# Side-chain substitutions in a nanobody designed against a Janthinobacterium DRBM domain-containing protein

A proline, set in a loop just after a run of glycines, is the most distinctive residue of the site examined here. It belongs to a DRBM domain-containing protein from an unclassified Janthinobacterium, and the site also takes in a helix and the tail that follows it. The structures and binding effects described below were all predicted, and none was measured in an experiment.

Target sequence, possibly one domain of the protein: MSSSNYKYRSLQIEVSLSSYGRGWLAEYSIGGGPFQRCDGRPHRNQELAMNEGKSAAQARVDSMLALTPPLSV

Starting nanobody sequence, 123 residues: QVQLVESGGGLVQAGGSLRLSCAASGSIYGLLFTGWYRQAPGKERELVAAIYVDGITNYADSVKGRFTISRDNAKNTVYLQMNSLKPEDTAVYYCNFIRIDRRTRSIDLYDYWGKGTPVTVSS

A model of the two together, with the target as the first chain:
Amino acid sequence: MSSSNYKYRSLQIEVSLSSYGRGWLAEYSIGGGPFQRCDGRPHRNQELAMNEGKSAAQARVDSMLALTPPLSV
Amino acid sequence: QVQLVESGGGLVQAGGSLRLSCAASGSIYGLLFTGWYRQAPGKERELVAAIYVDGITNYADSVKGRFTISRDNAKNTVYLQMNSLKPEDTAVYYCNFIRIDRRTRSIDLYDYWGKGTPVTVSS
């Protein structure tokens, strides 16, 4: 239903929300890969869920880019 | 030029096991993601299992506990160990590699797919 699609550090991020009980959970995709669910409890507010999804995706991009240094320096 | 070659598919009885392999021809660096998708007749392609550069894995709910993805970085090969197979697992299985090419000012993504390896699970 609700989703956000944007670039962070040149990688495409998609965050998608789904209903879970009486709340919302976020899933995110990095670089067109499979969606990953955020850890933690459902949020009562869609905006909070979306912010959690964005924060989780961006933290993971930072970690992944640290493992893939630039080609030849 | 990178080509992906799947192997290990075939016919197996329910409850049996298969191990799929996907090997990349040529040099690969910057792998962000490697994984397996499957497509049964009349259905859309779906994710089965993936392993990211950071080692974190993702599995479809329908295969959790039965399938295991692994990767041999030295051989640029990804494996899917499929145990306790069910007729519902019958599909063509495709491997997928996504790599990044990081330059000082840009990141380019490259998406590679294999041709697929059929798996049939008989009852």

Residues are numbered sequentially along each chain, not by an antibody scheme. Each trial was made from, and compared with, the parent sequence, meaning the best design up to that point.

## 1. Position 29

Phenylalanine in place of Tyr29, in CDR1, was neither favored nor disfavored by the calculation. The tyrosine had rested against Leu71 in the target's tail, whereas phenylalanine only grazed it. Neither the hydroxyl nor the closer contact seemed to matter much, and Tyr29 was retained.

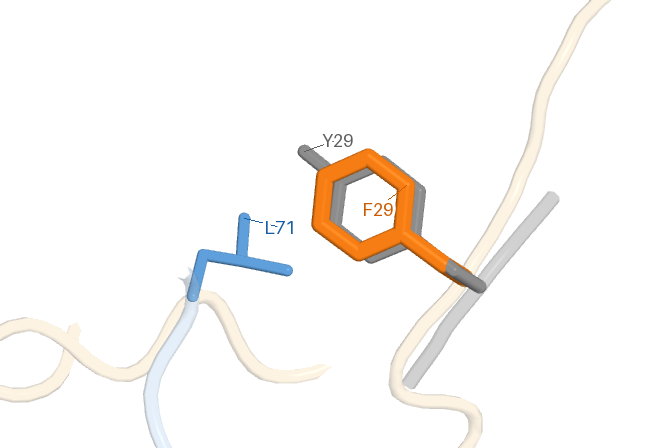
Phenylalanine in place of Tyr29 near target Leu71, with the old side chain gray, the new one orange and target residues blue. In every panel, a dashed line is a polar contact in that particular model; the description keeps to bonds found in a majority of the models.

## 2. Position 58

The calculation favored valine in place of Asn58, in CDR2. Asparagine had formed a hydrogen bond with the backbone of target Phe35, while valine lay against the neighboring Gln36. Binder Tyr52 also reached Gln36, and binder Ile100 met target Leu11. A hydrogen bond at a protein surface competes with water, so a compact nonpolar contact may have been worth more. Val58 was carried forward.

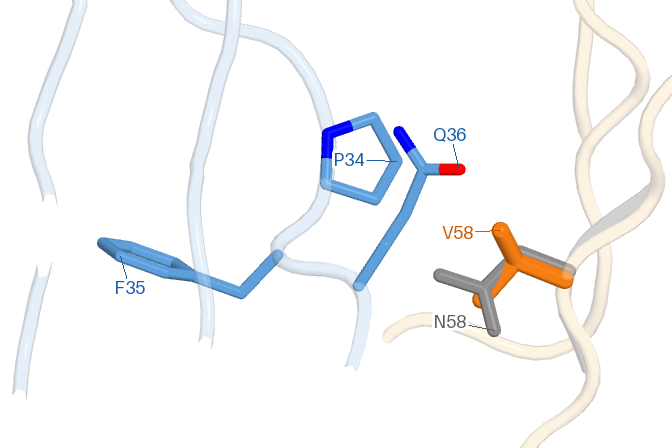
Valine in place of Asn58, with target Pro34, Phe35 and Gln36.

## 3. Position 30

Tyrosine in place of Gly30, in CDR1, was favored by the calculation. Glycine had scarcely reached target Thr68, but the aromatic ring spread across Thr68, Pro69 and Leu71, probably covering a largely nonpolar stretch of the tail that had been left open. Elsewhere, binder Ala50 gained contact with target Pro34, and binder Ile107 took over from Ile100 against target Leu11. Tyr30 entered the parent sequence.

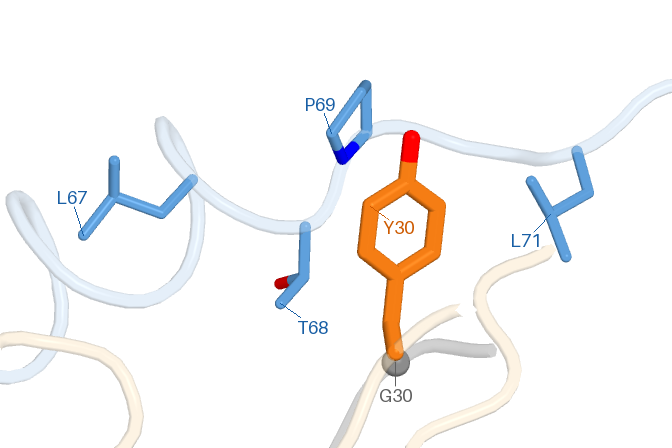
Tyrosine in place of Gly30, with target Leu67, Thr68, Pro69 and Leu71.

## 4. Position 33

With leucine in place of Phe33, in CDR1, the design was favored by the calculation. Phenylalanine had touched the target's Gly33 and Pro34, and leucine kept only the proline. The contacts alone did not explain the gain, although a smaller hydrophobic side chain may have fitted more easily beside the loop. Leu33 was kept.

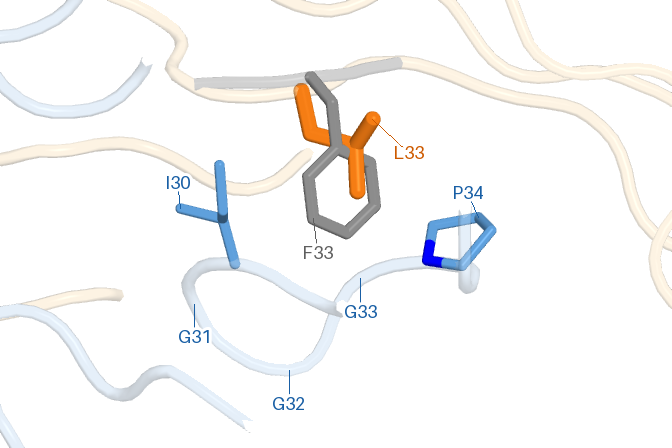
Leucine in place of Phe33, with the target segment from Ile30 to Pro34.

## 5. Position 50

Isoleucine in place of Ala50, in CDR2, was strongly disfavored by the calculation. Both side chains touched target Pro34, but with isoleucine present, binder Leu33 lost the proline and binder Tyr52 lost its hydrogen bond to the proline's backbone, gaining contact with target Arg60. Binder Leu32 shifted from target Met64 to Leu11 and Leu65. The added bulk appeared to disturb the arrangement around Pro34, and Ala50 stayed.

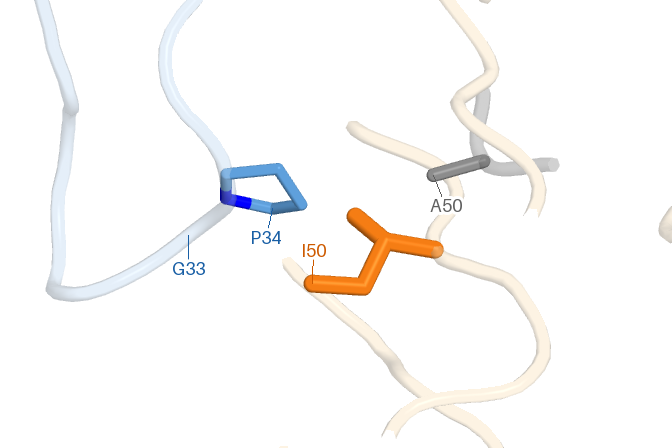
Isoleucine in place of Ala50, with target Gly33 and Pro34.

## 6. Position 100

The calculation strongly disfavored threonine in place of Ile100, in CDR3. Isoleucine had lain against target Thr68, and the variant yielded no reliable model of the complex. Threonine is also β-branched but is smaller and polar, which suggested a need for hydrophobic bulk, whether to meet the target or to support the binder's loop. Ile100 remained.

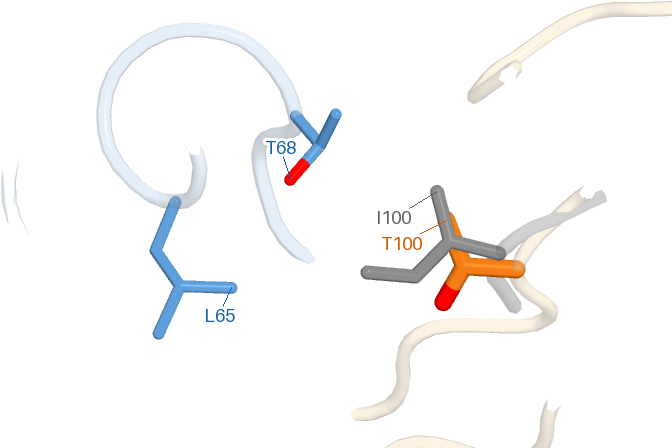
Threonine in place of Ile100, with target Leu65 and Thr68.

## 7. Position 30

Phenylalanine in place of Tyr30 left the calculation essentially indifferent. The ring still covered target Thr68 and Pro69, although contact with Leu71 was lost. The earlier gain over glycine therefore probably came from the ring and not the hydroxyl. The parent sequence kept Tyr30.

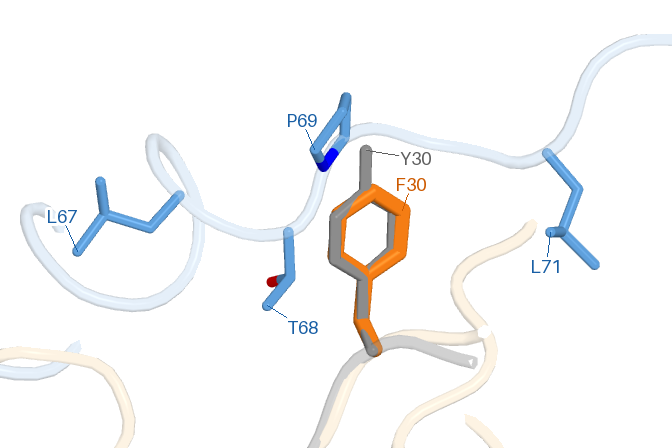
Phenylalanine in place of Tyr30, with target Leu67, Thr68, Pro69 and Leu71.

## 8. Position 109

Glutamine in place of Leu109, in CDR3, was disfavored by the calculation. Leucine had sat against Leu11, on a target strand, and against Gly31, whereas glutamine merely brushed Ser10, Gln12 and Gly31. The rearrangement of trial 5 recurred, including the loss of binder Leu33's contact and Tyr52's hydrogen bond at target Pro34. A polar amide was presumably a poor partner for Leu11, and its effect seemed to spread across the interface. Leu109 was retained.

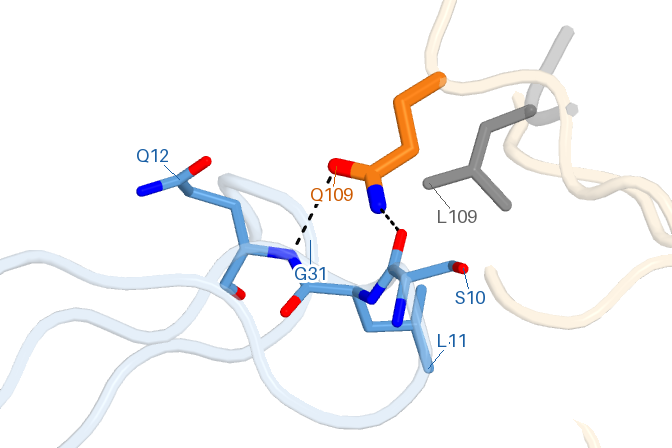
Glutamine in place of Leu109, with target Ser10, Leu11, Gln12 and Gly31.

## 9. Positions 54 and 58

Isoleucine in place of Asp54 and alanine in place of Val58, made together in CDR2, were strongly disfavored by the calculation. In the parent sequence, Asp54 formed a salt bridge with Arg60 of the target helix and touched Met64, while Val58 met target Pro34 and Gln36. No dependable binding mode was predicted for the variant. Losing the charge pair and shrinking the valine were both plausible causes, but they could not be separated. Neither substitution was kept.

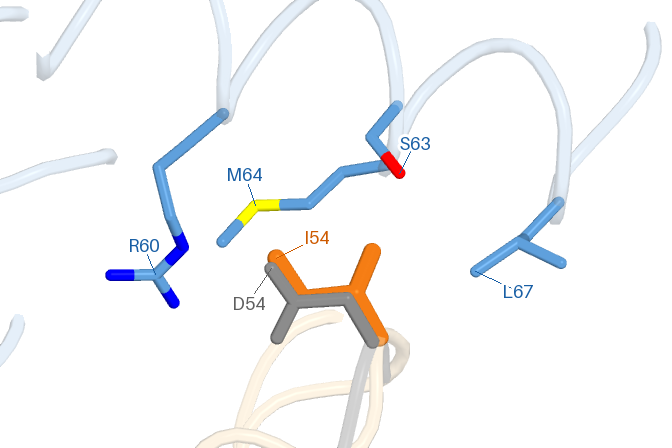
Isoleucine in place of Asp54, with the variant laid onto the earlier design's pose beside target Arg60, Ser63, Met64 and Leu67.

## 10. Position 102

The calculation strongly disfavored isoleucine in place of Arg102, in CDR3. Despite lying near the like charge of target Arg9, the arginine had hydrogen-bonded to the backbone of Leu65 and run alongside Leu65, Thr68 and Pro70. Isoleucine touched only Leu71, and binder Ile100 lost target Thr68. The end of the helix apparently suited a long side chain able to donate hydrogen bonds. Arg102 stayed.

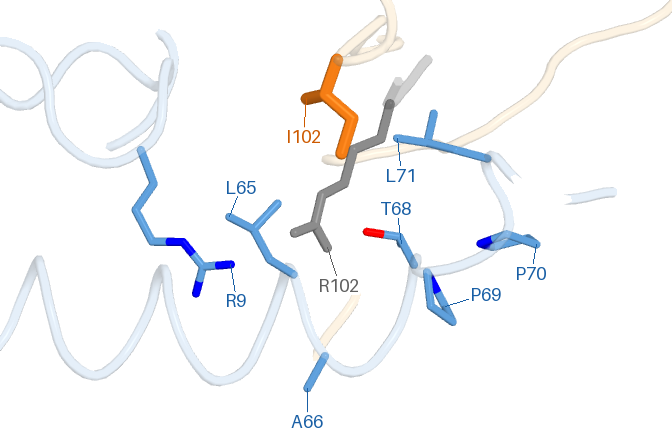
Isoleucine in place of Arg102, with target Arg9, Leu65, Ala66 and Thr68 through Leu71.

## 11. Positions 53 and 103

Arginine in place of Val53, in CDR2, combined with tyrosine in place of Arg103, in CDR3, was favored by the calculation. Valine had touched target Met64 and Thr68. Arginine lay along Met64 and Leu67 and formed hydrogen bonds with Thr68 and the backbone of Leu67, as suits a donor near the free carbonyls at the end of a helix.

Arg103 had only skimmed target Pro70, whereas tyrosine settled against Leu71, which binder Tyr29 and Asp101 now also contacted. Either substitution, or both, could have produced the gain, and the two were carried forward together.

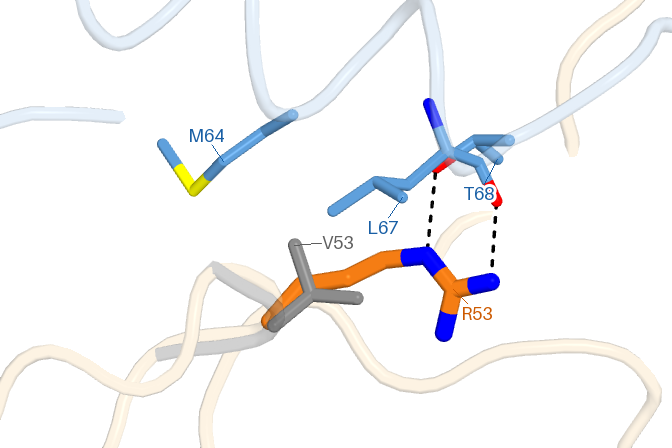
Arginine in place of Val53, with target Met64, Leu67 and Thr68.

## 12. Position 30

Phenylalanine in place of Tyr30, tried on the updated parent sequence, was neither favored nor disfavored by the calculation. As in trial 7, it preserved the contacts with target Thr68 and Pro69 and gave up Leu71. The hydroxyl thus seemed dispensable in both backgrounds, and Tyr30 was left unchanged.

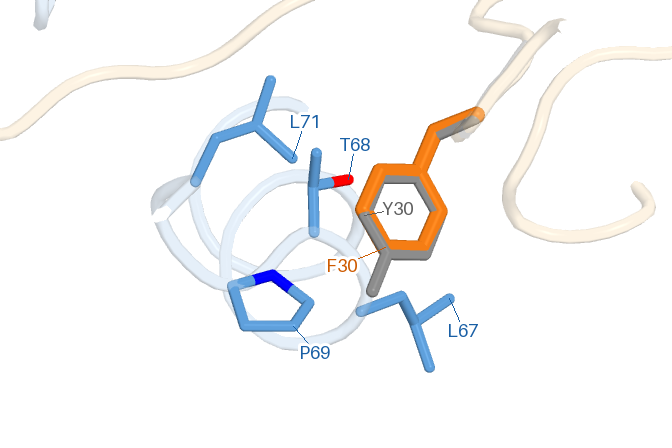
Phenylalanine in place of Tyr30, beside target Leu67, Thr68, Pro69 and Leu71.

## 13. Position 52

Phenylalanine in place of Tyr52, in CDR2, was strongly disfavored by the calculation. The ring still met target Pro34 and Met64, but the hydrogen bond to the backbone of Pro34 disappeared, as did binder Val58's contact with that proline. In contrast to positions 29 and 30, the hydroxyl here had a specific partner and probably held CDR2 against the target loop. Tyr52 was retained.

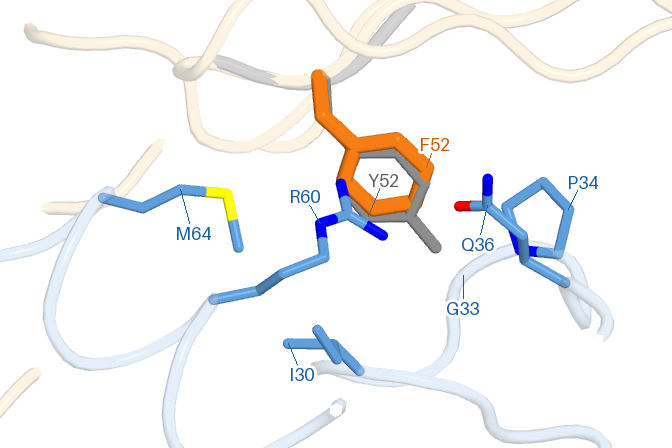
Phenylalanine in place of Tyr52, with target Ile30, Gly33, Pro34, Gln36, Arg60 and Met64.

## 14. Position 50

Retested in the current parent sequence, isoleucine in place of Ala50 was again strongly disfavored by the calculation. It touched target Pro34, as alanine had, but binder Leu33 and Tyr52 both lost their nonpolar contact with the proline. The details differed from trial 5, yet both results pointed to crowding. Ala50 remained.

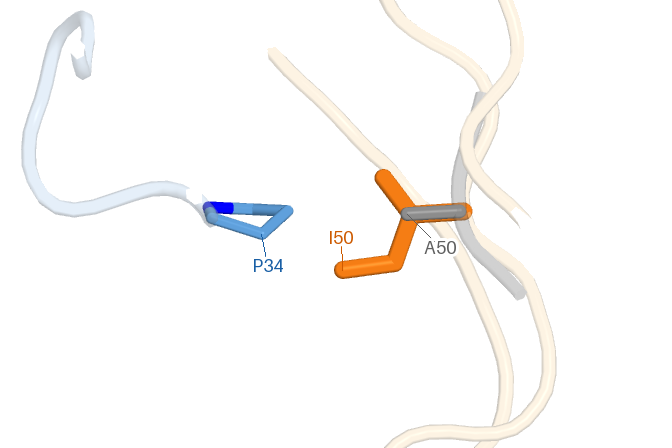
Isoleucine in place of Ala50, with target Pro34.

## 15. Position 102

The calculation disfavored glutamine in place of Arg102, though less severely than isoleucine earlier. Glutamine preserved the hydrogen bonds to the backbone of target Leu65 and Thr68, the main-chain bond with Leu71, and contact with Leu65 and Pro70. It no longer lay closely against Thr68, and binder Ile107 lost target Leu11. Removing the like charge near target Arg9 brought no net benefit, perhaps because arginine's reach mattered more. Arg102 was kept.

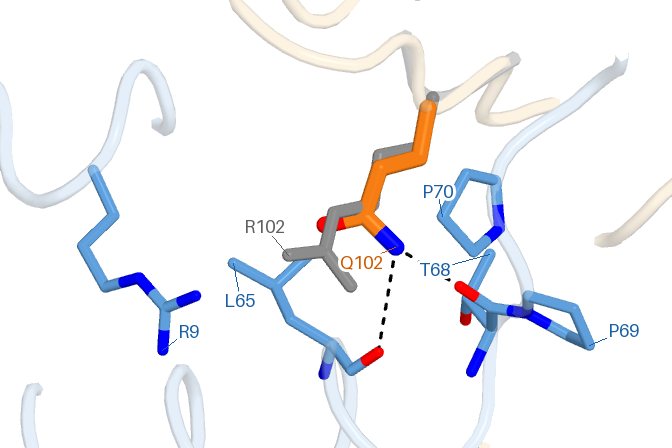
Glutamine in place of Arg102, with target Arg9, Leu65, Thr68, Pro69 and Pro70.

## 16. Position 52

With isoleucine in place of Tyr52, the design was strongly disfavored by the calculation. Tyrosine had spanned target Pro34 and Met64 and bonded to the proline's backbone, whereas the variant could not be placed reliably on the target. Isoleucine lacks both ring and hydroxyl, so the result agreed with trial 13 in suggesting that hydrophobicity alone was insufficient. Tyr52 stayed.

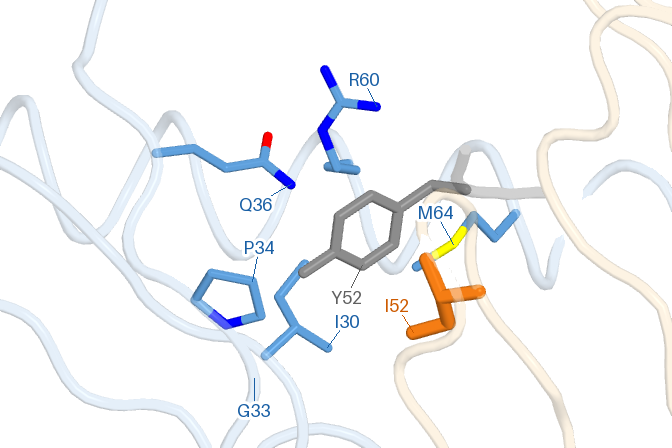
Isoleucine in place of Tyr52, with target Ile30, Gly33, Pro34, Gln36, Arg60 and Met64.

## 17. Position 98

Phenylalanine in place of Ile98, in CDR3, was strongly disfavored by the calculation. Isoleucine had been at the edge of contact with target Gly31, and the ring lay directly against it, while binder Leu32 replaced Ile107 at target Leu11. The larger side chain may have displaced its neighbors, but these shifts did not clearly explain so large a penalty. Ile98 was retained.

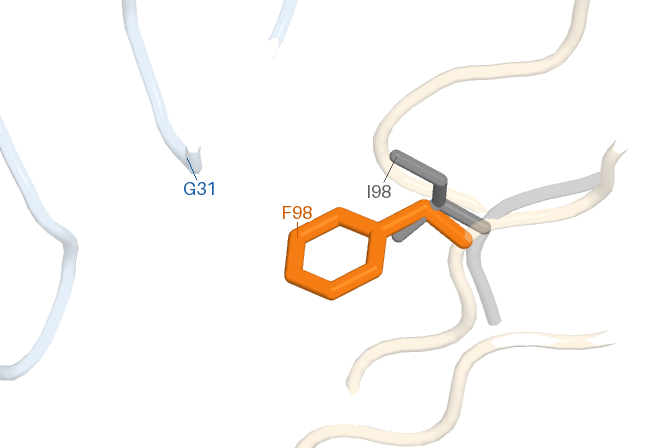
Phenylalanine in place of Ile98, with target Gly31.

## What the predictions favor at this site

The best design was that of trial 11, which differed from the start by Tyr30, Leu33, Arg53, Val58 and Tyr103. The calculation strongly favored it over the starting nanobody and predicted its interface with confidence.

Final sequence: QVQLVESGGGLVQAGGSLRLSCAASGSIYYLLLTGWYRQAPGKERELVAAIYRDGITVYADSVKGRFTISRDNAKNTVYLQMNSLKPEDTAVYYCNFIRIDRYTRSIDLYDYWGKGTPVTVSS

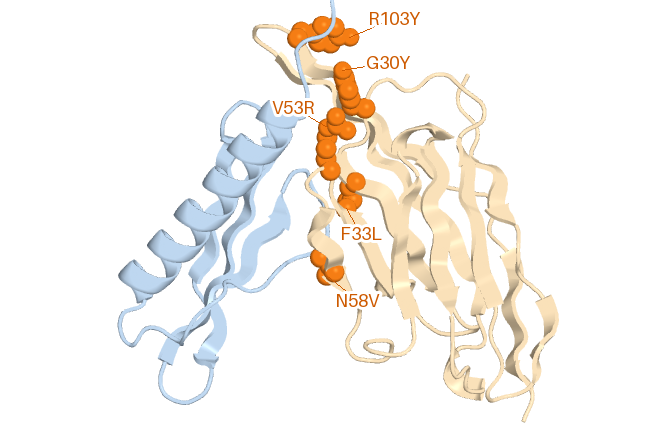
The final complex, with the target pale blue, the binder pale orange and the side chains that differ from the start as orange spheres.

Around target Pro34, the predictions favored a tyrosine at binder position 52, bonded to the proline's backbone, with modest nonpolar neighbors in Leu33, Ala50 and Val58. Along the helix, the best model paired binder Asp54 with target Arg60, although that salt bridge was never tested alone. At the helix end, arginine was the preferred hydrogen-bond donor at position 102, even near target Arg9.

The target's tail suited an aromatic ring at binder position 30, either tyrosine or phenylalanine, while Arg53 and Tyr103 were favored as a pair. Hydrophobic side chains were preferred at position 100, against target Thr68, and at position 109, against target Leu11.

The changes to avoid, on these predictions, were added bulk at binder positions 50 and 98, polar replacements at 100 and 109, a shorter side chain at 102, and loss of the hydroxyl of Tyr52.